The target was an OB domain-containing protein from Acetobacteraceae.

Target sequence: MRTAQTQADEKESGQIALFGGSEPEKIRLPAIADWPETERLTFEAEAIGFHISAHPLDMYAVALKRLGVVSSSRIEPRAQAGATRVKLAGTVSGKKERITRTGSRMMWLTLSDMEGSFEVTLFSEILTRVREQLVEGAALLVTADIKIESESLRITAIDLTPLMDAAAQAGASVRVWLDSTEPLAQIRTLLTQEGRGKGRVTLIPNTGLDRKLDIILPGGFNVSPRLTQAMKLLPGVAAVEDV

Starting binder sequence: MKEIYIKLAFIDKEKFKKKDKFIKLYDDNTLVIYIPDDEEEMEEYLDKAVEIIREYFKKSDGIILDFNGFTSAEDLKIATFIVEKFNDLNKEEE

Every structure and every effect on binding reported here was predicted by computation, not measured.

## Trial 1

Relative to the starting design, the first incumbent, substituting I to N at position 64, L to I at position 65 and E to K at position 84 was predicted to disfavor complex formation. Binder I64 had rested against target I216, while L65 touched target I215 and formed backbone hydrogen bonds with D214 and I216, pairing a strand from each protein. Binder E84 had met target T181. The variant could not be placed reliably. Polar asparagine may have suited I216 poorly, but no substitution was isolated.

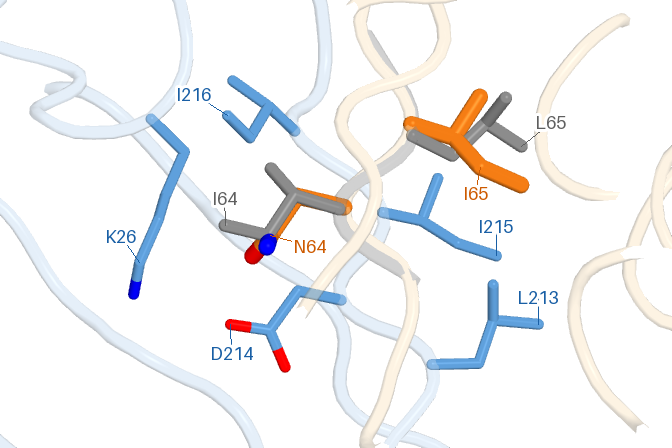
L to I at position 65 and I to N at position 64, overlaid on the earlier pose near target L213 to I216, with old side chains gray, new ones orange and target residues blue. Dashes in these pictures mark polar contacts in a single prediction; the text goes by what most predictions agree on, which may be fewer bonds.

## Trial 2

When D to E at position 66 was introduced, the computed verdict for binding was impairment. Binder D66 had lain against target I216, and the variant had no dependable pose. Because glutamate keeps the charge and adds a methylene, side-chain length or geometry may have mattered here.

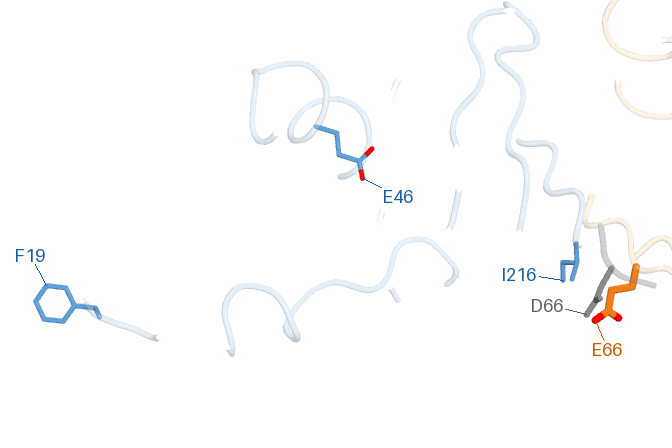
D to E at position 66, with target F19, E46 and I216.

## Trial 3

Of the incumbent and a variant with V to Y at position 32, I to H at position 64 and D to R at position 66, the incumbent was by far the better predicted binder. Binder I64 and D66 had both touched target I216, whereas V32 had no consistent target contact. The variant's placement was uncertain. Histidine and arginine may have disturbed the packing around I216, or the larger tyrosine may have strained the binder's fold.

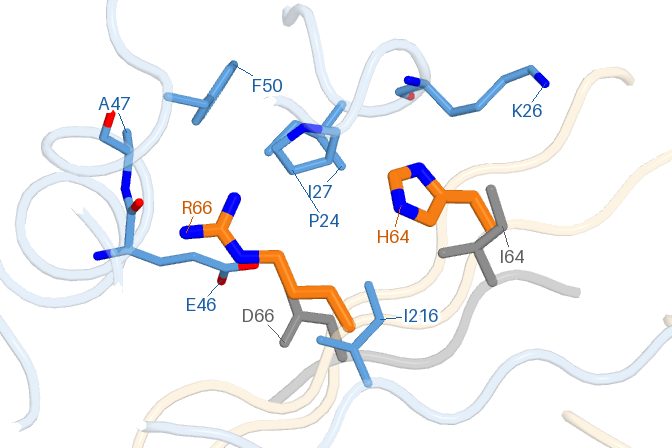
I to H at position 64 and D to R at position 66, overlaid on the earlier pose with target K26, E46 and I216.

## Trial 4

Relative to the incumbent, A to G at position 9, Y to D at position 34 and G to N at position 62 appeared in the model to disfavor association. Only binder G62 had approached the target, grazing R211 and K212, so lost contacts explained little. No credible pose emerged. Glycine and aspartate are poor strand formers, and at positions 9 and 34 they may have weakened the binder's own sheet.

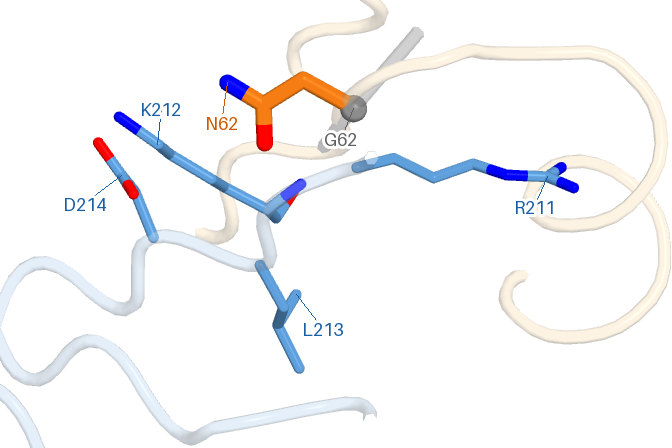
G to N at position 62, overlaid on the earlier pose beside target R211 to D214.

## Trial 5

With D to N at position 75, the predicted verdict was essentially no change in binding. Both binder side chains touched target P218, and in the shifted pose the backbone of binder S60 gained a hydrogen bond to target R211. The negative charge thus seemed dispensable in this background. The substitution was not retained.

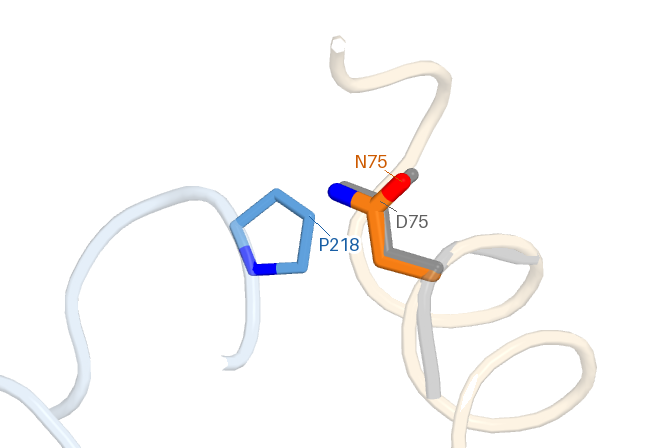
D to N at position 75 beside target P218, with the old binder overlaid on the new pose.

## Trial 6

Between the incumbent and a variant with K to Y at positions 7 and 19 and F to W at position 70, the calculations strongly favored the incumbent as a binder. Neither binder lysine had engaged the target steadily, and F70 had only brushed target R196. The variant lacked a trustworthy pose, and these sparse contacts did not explain so large a loss.

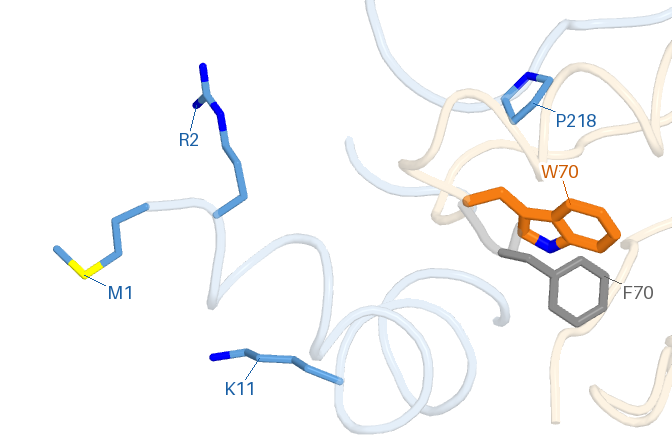
F to W at position 70, with target M1, R2, K11 and P218.

## Trial 7

Compared with the incumbent, D to N at position 27, F to Y at position 57 and S to Q at position 60 were predicted to leave complex formation about unaffected. Binder F57 had contacted target T207, L209 and R211. In a shifted pose, Y57 kept these partners, reached L213, and hydrogen-bonded to T207 and the R211 backbone. Binder Q60 met target L29 and bonded through its backbone to R211, while position 27 stayed without a steady partner. The added contacts brought no net gain, and the incumbent stood.

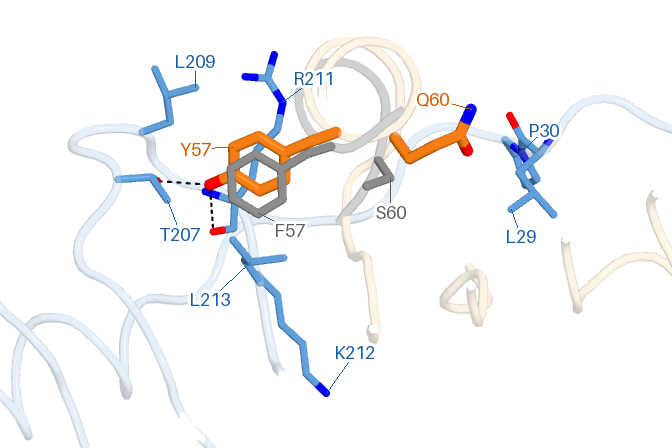
F to Y at position 57 and S to Q at position 60 near target L29, T207, L209 and R211, with the old binder overlaid on the new pose.

## Trial 8

Introducing Y to A at position 5, L to M at position 76 and N to G at position 87 impaired modelled binding. Binder L76 had nestled among target R188, L191, L217 and F221, while Y5 touched target I27 and N87 touched target T181. The variant's position could not be established. Truncating Y5, making the L76 anchor more flexible or placing glycine in a helix could each have contributed.

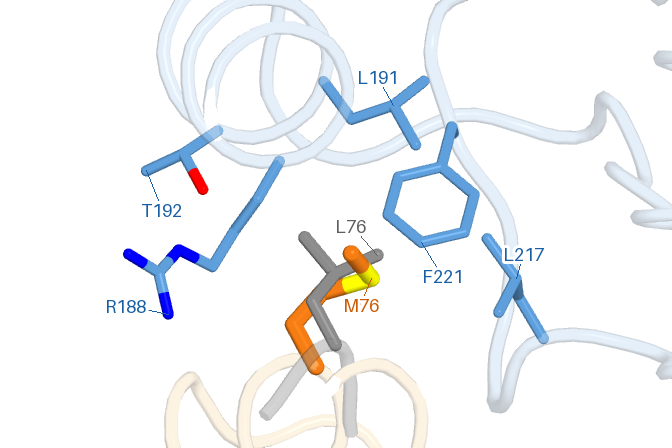
L to M at position 76, among target R188, L191, T192, L217 and F221.

## Trial 9

Of the incumbent and a variant with F to Y at position 67, E to L at position 74 and F to M at position 86, the incumbent was expected to bind better. Binder F67 had leaned on target P218 and F86 on target L213, whereas E74 had no stable contact. No reliable complex was obtained. An added hydroxyl or a lost ring may have spoiled one of these nonpolar contacts.

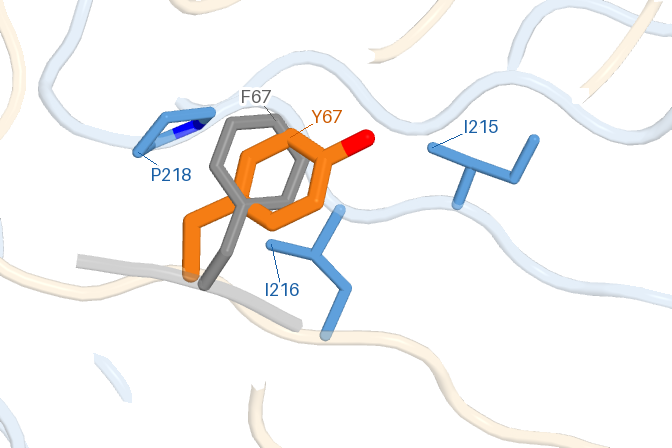
F to Y at position 67, overlaid on the earlier pose with target I215, I216 and P218.

## Trial 10

Relative to the incumbent, F to W at position 86 was computed to hinder complex formation. The binder's contact with target L213 gave way to an uncertain pose. Tryptophan is also aromatic, so its larger ring may have fitted poorly. With the methionine of trial 9, this suggested a preference for phenylalanine's shape, although only tryptophan was tested alone.

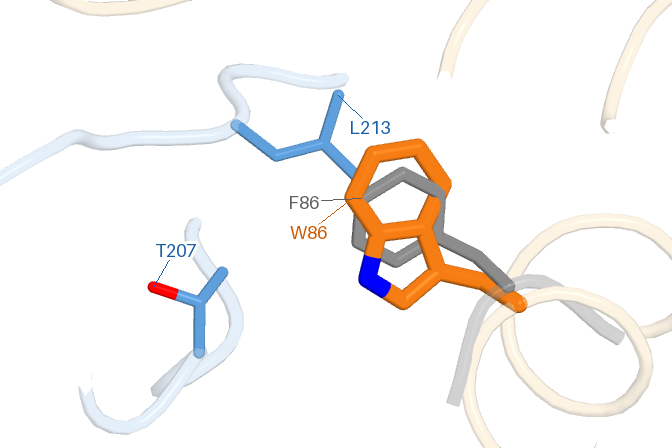
F to W at position 86, overlaid on the earlier pose with target T207 and L213.

## Trial 11

When F to M at position 67 was introduced, predicted binding was about unchanged. Binder M67 kept the contact with target P218, added I215 and formed a backbone hydrogen bond with I216. As the pose shifted, binder F57 gained target K212, but binder L76 lost target L217. Position 67 apparently did not need a ring if it stayed hydrophobic. The incumbent was kept.

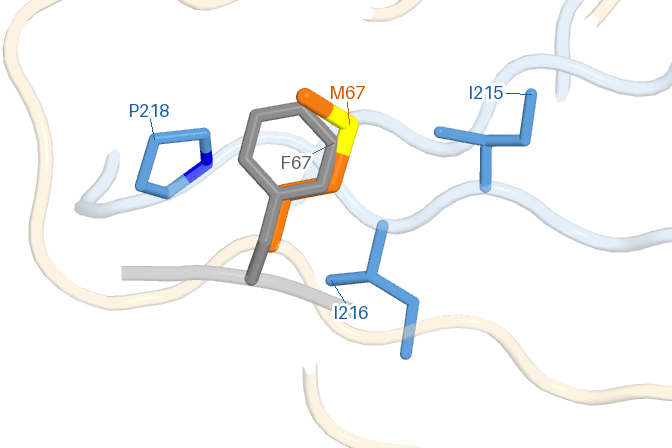
F to M at position 67 near target I215, I216 and P218, with the old binder overlaid on the new pose.

## Trial 12

Between the incumbent and a variant with F to H at position 67, D to Q at position 75 and K to G at position 77, the incumbent was the far better modelled binder. Binder F67 and D75 had both met target P218, and K77 had skimmed target R188. The variant could not be positioned with confidence. Histidine, like the tyrosine of trial 9, made position 67 more polar, while glycine may have loosened the helix carrying L76. These effects could not be separated.

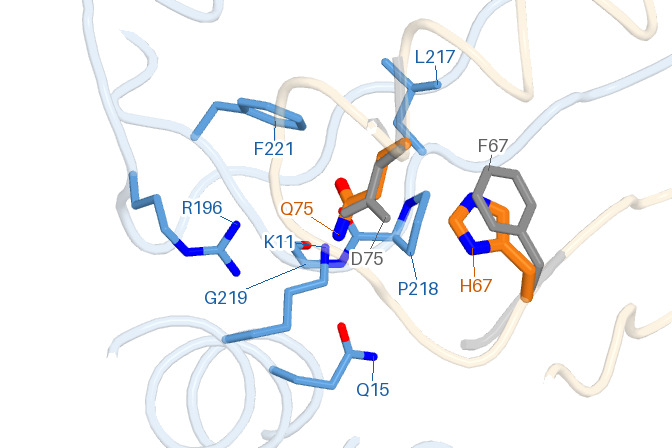
F to H at position 67 and D to Q at position 75, overlaid on the earlier pose with target R196, L217, P218 and F221.

## Trial 13

Relative to the incumbent, F to L at position 57, I to V at position 63 and L to I at position 65 were predicted to strongly favor complex formation. Binder L57 kept target T207 and L209 but gave up R211. Binder V63 preserved the contact with target L213 and the backbone bonds to K212 and D214. Binder I65 retained its strand pairing and its contact with target I215, and also reached L213.

The pose shifted, bringing binder F67 against target I216 and binder A79 against target P218, while the backbone of binder S60 bonded to target R211. Smaller side chains at 57 and 63 may have let the paired strands settle together, and β-branched isoleucine suits a strand. The same isoleucine had appeared in trial 1, so it did not guarantee a gain. All three substitutions were carried forward in the new incumbent.

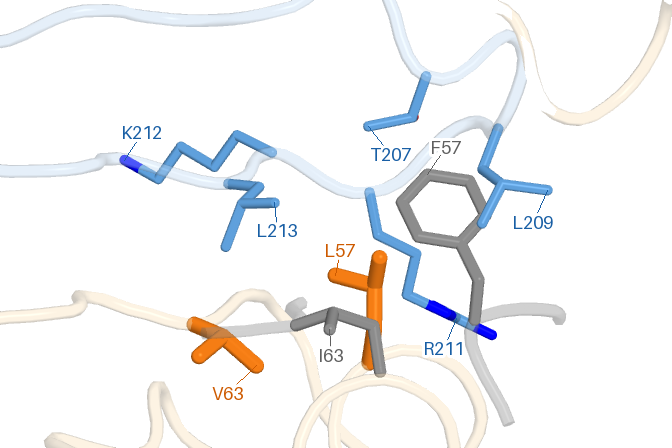
F to L at position 57 and I to V at position 63, with target T207, L209, R211, K212 and L213.

## Trial 14

With K to L at position 58, the computed verdict was no appreciable change in binding. Binder K58 had only marginal contact with target R211 in the incumbent. In a shifted pose, L58 touched target L209 and its backbone bonded to R211. Extra hydrophobic contact at this loop seemed to add little, and lysine was kept.

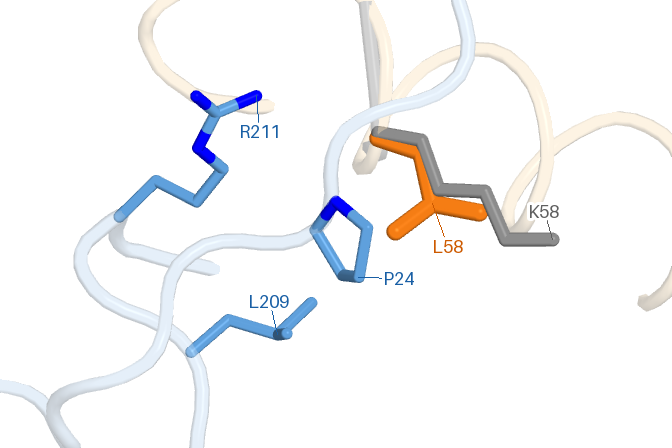
K to L at position 58 near target P24, L209 and R211, with the old binder overlaid on the new pose.

## Trial 15

Of the incumbent and the variant with N to L at position 87, the better predicted binder was the variant. Binder N87 had touched target S180 and T181 and hydrogen-bonded to the N206 backbone. L87 lost that bond but kept S180 and T181 and added D179 and P205. The pose shifted, and binder N90 gained target T207. Leucine's nonpolar surface and helical preference probably outweighed the lost bond. This variant became the incumbent.

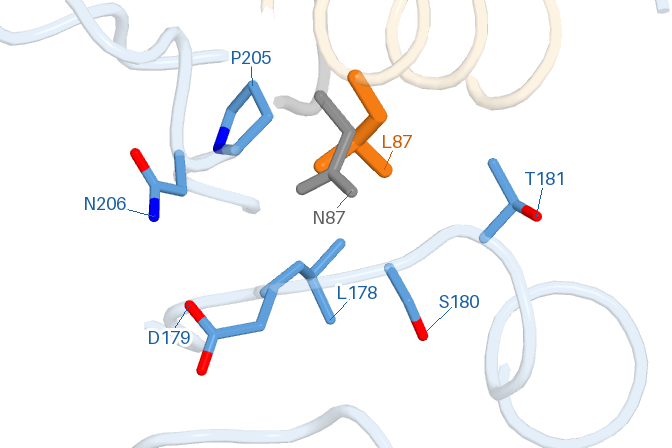
N to L at position 87 near target D179, S180, T181, P205 and N206, with the old binder overlaid on the new pose.

## Trial 16

Relative to the incumbent, L to F at position 57 was predicted to strongly disfavor complex formation. Binder L57 had contacted target T207, L209 and L213. F57 kept these and regained R211, including the backbone hydrogen bond. However, the pose shifted: binder I64 gained target K212, while binder V83 lost target P205 and binder L87 lost target D179. The ring may have displaced the helix carrying V83 and L87. This isolated reversal suggested that L57 had contributed to the gain in trial 13, and leucine was retained.

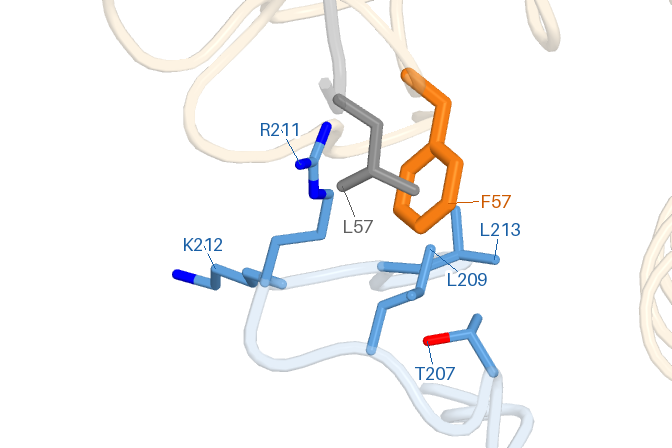
L to F at position 57, with target T207, L209, R211, K212 and L213.

## Trial 17

When K to R at position 19, K to I at position 48 and V to F at position 63 were introduced, the predicted verdict was severe impairment of binding. Binder positions 19 and 48 lacked steady target contacts before and after. Binder F63 kept the backbone bonds to target K212 and D214 but lost the contact with L213, and in the shifted pose binder T80 lost target L184. A ring too bulky for position 63 was a plausible cause, though it was not tested alone.

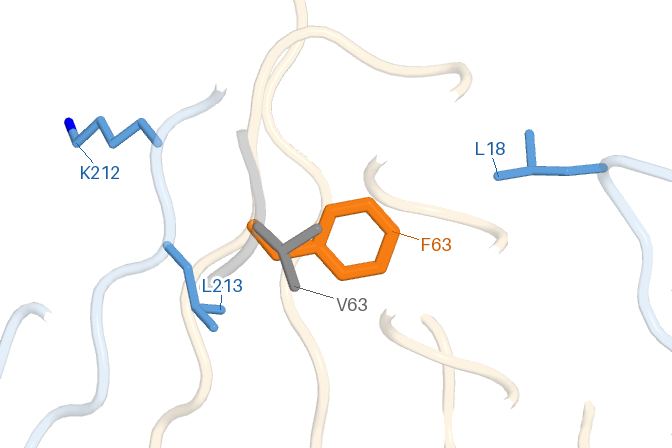
V to F at position 63 near target L18, K212 and L213, with the old binder overlaid on the new pose.

## Final design and target preferences

The best design was the variant from trial 15, combining F to L at position 57, I to V at position 63, L to I at position 65 and N to L at position 87. It was predicted to bind far better than the starting design, with a confidently modelled interface.

Final binder sequence: MKEIYIKLAFIDKEKFKKKDKFIKLYDDNTLVIYIPDDEEEMEEYLDKAVEIIREYLKKSDGVIIDFNGFTSAEDLKIATFIVEKFLDLNKEEE

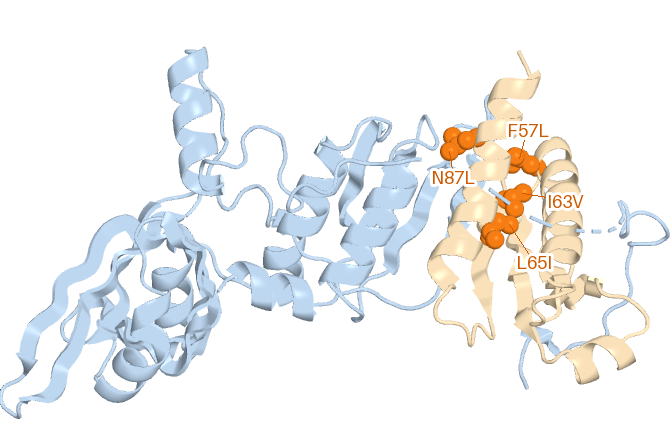
The final complex, with the target pale blue, the binder pale orange and side chains that differ from the start shown as orange spheres.

The predictions favored a binder strand that paired through its backbone with target K212, D214 and I216. Compact β-branched residues suited it, with V63 against target L213 and I65 against L213 and I215. Binder I64 and D66 flanked target I216, and position 67 accepted phenylalanine or methionine beside target P218. At binder position 57, facing target T207, L209 and L213, leucine was strongly preferred to phenylalanine.

A binder helix supplied the other main surface. Its L76 sat among target R188, L191, L217 and F221, T80 hydrogen-bonded to R188, and V83 met L184, L203, P205 and I215. The predictions favored phenylalanine at binder position 86 against target L213, and leucine at 87 beside target T181 and P205. Binder D75 formed a salt bridge with target R196 in the final model, although its charge had seemed dispensable earlier.

Single substitutions argued against phenylalanine at 57, glutamate at 66 and tryptophan at 86. Combined substitutions gave weaker evidence against a ring at 63, polar residues at 64 or 67, and glycine within helices or strands. Overall, the predictions favored well-fitted nonpolar side chains around the paired strands over added bulk or extra hydrogen bonds near target R211.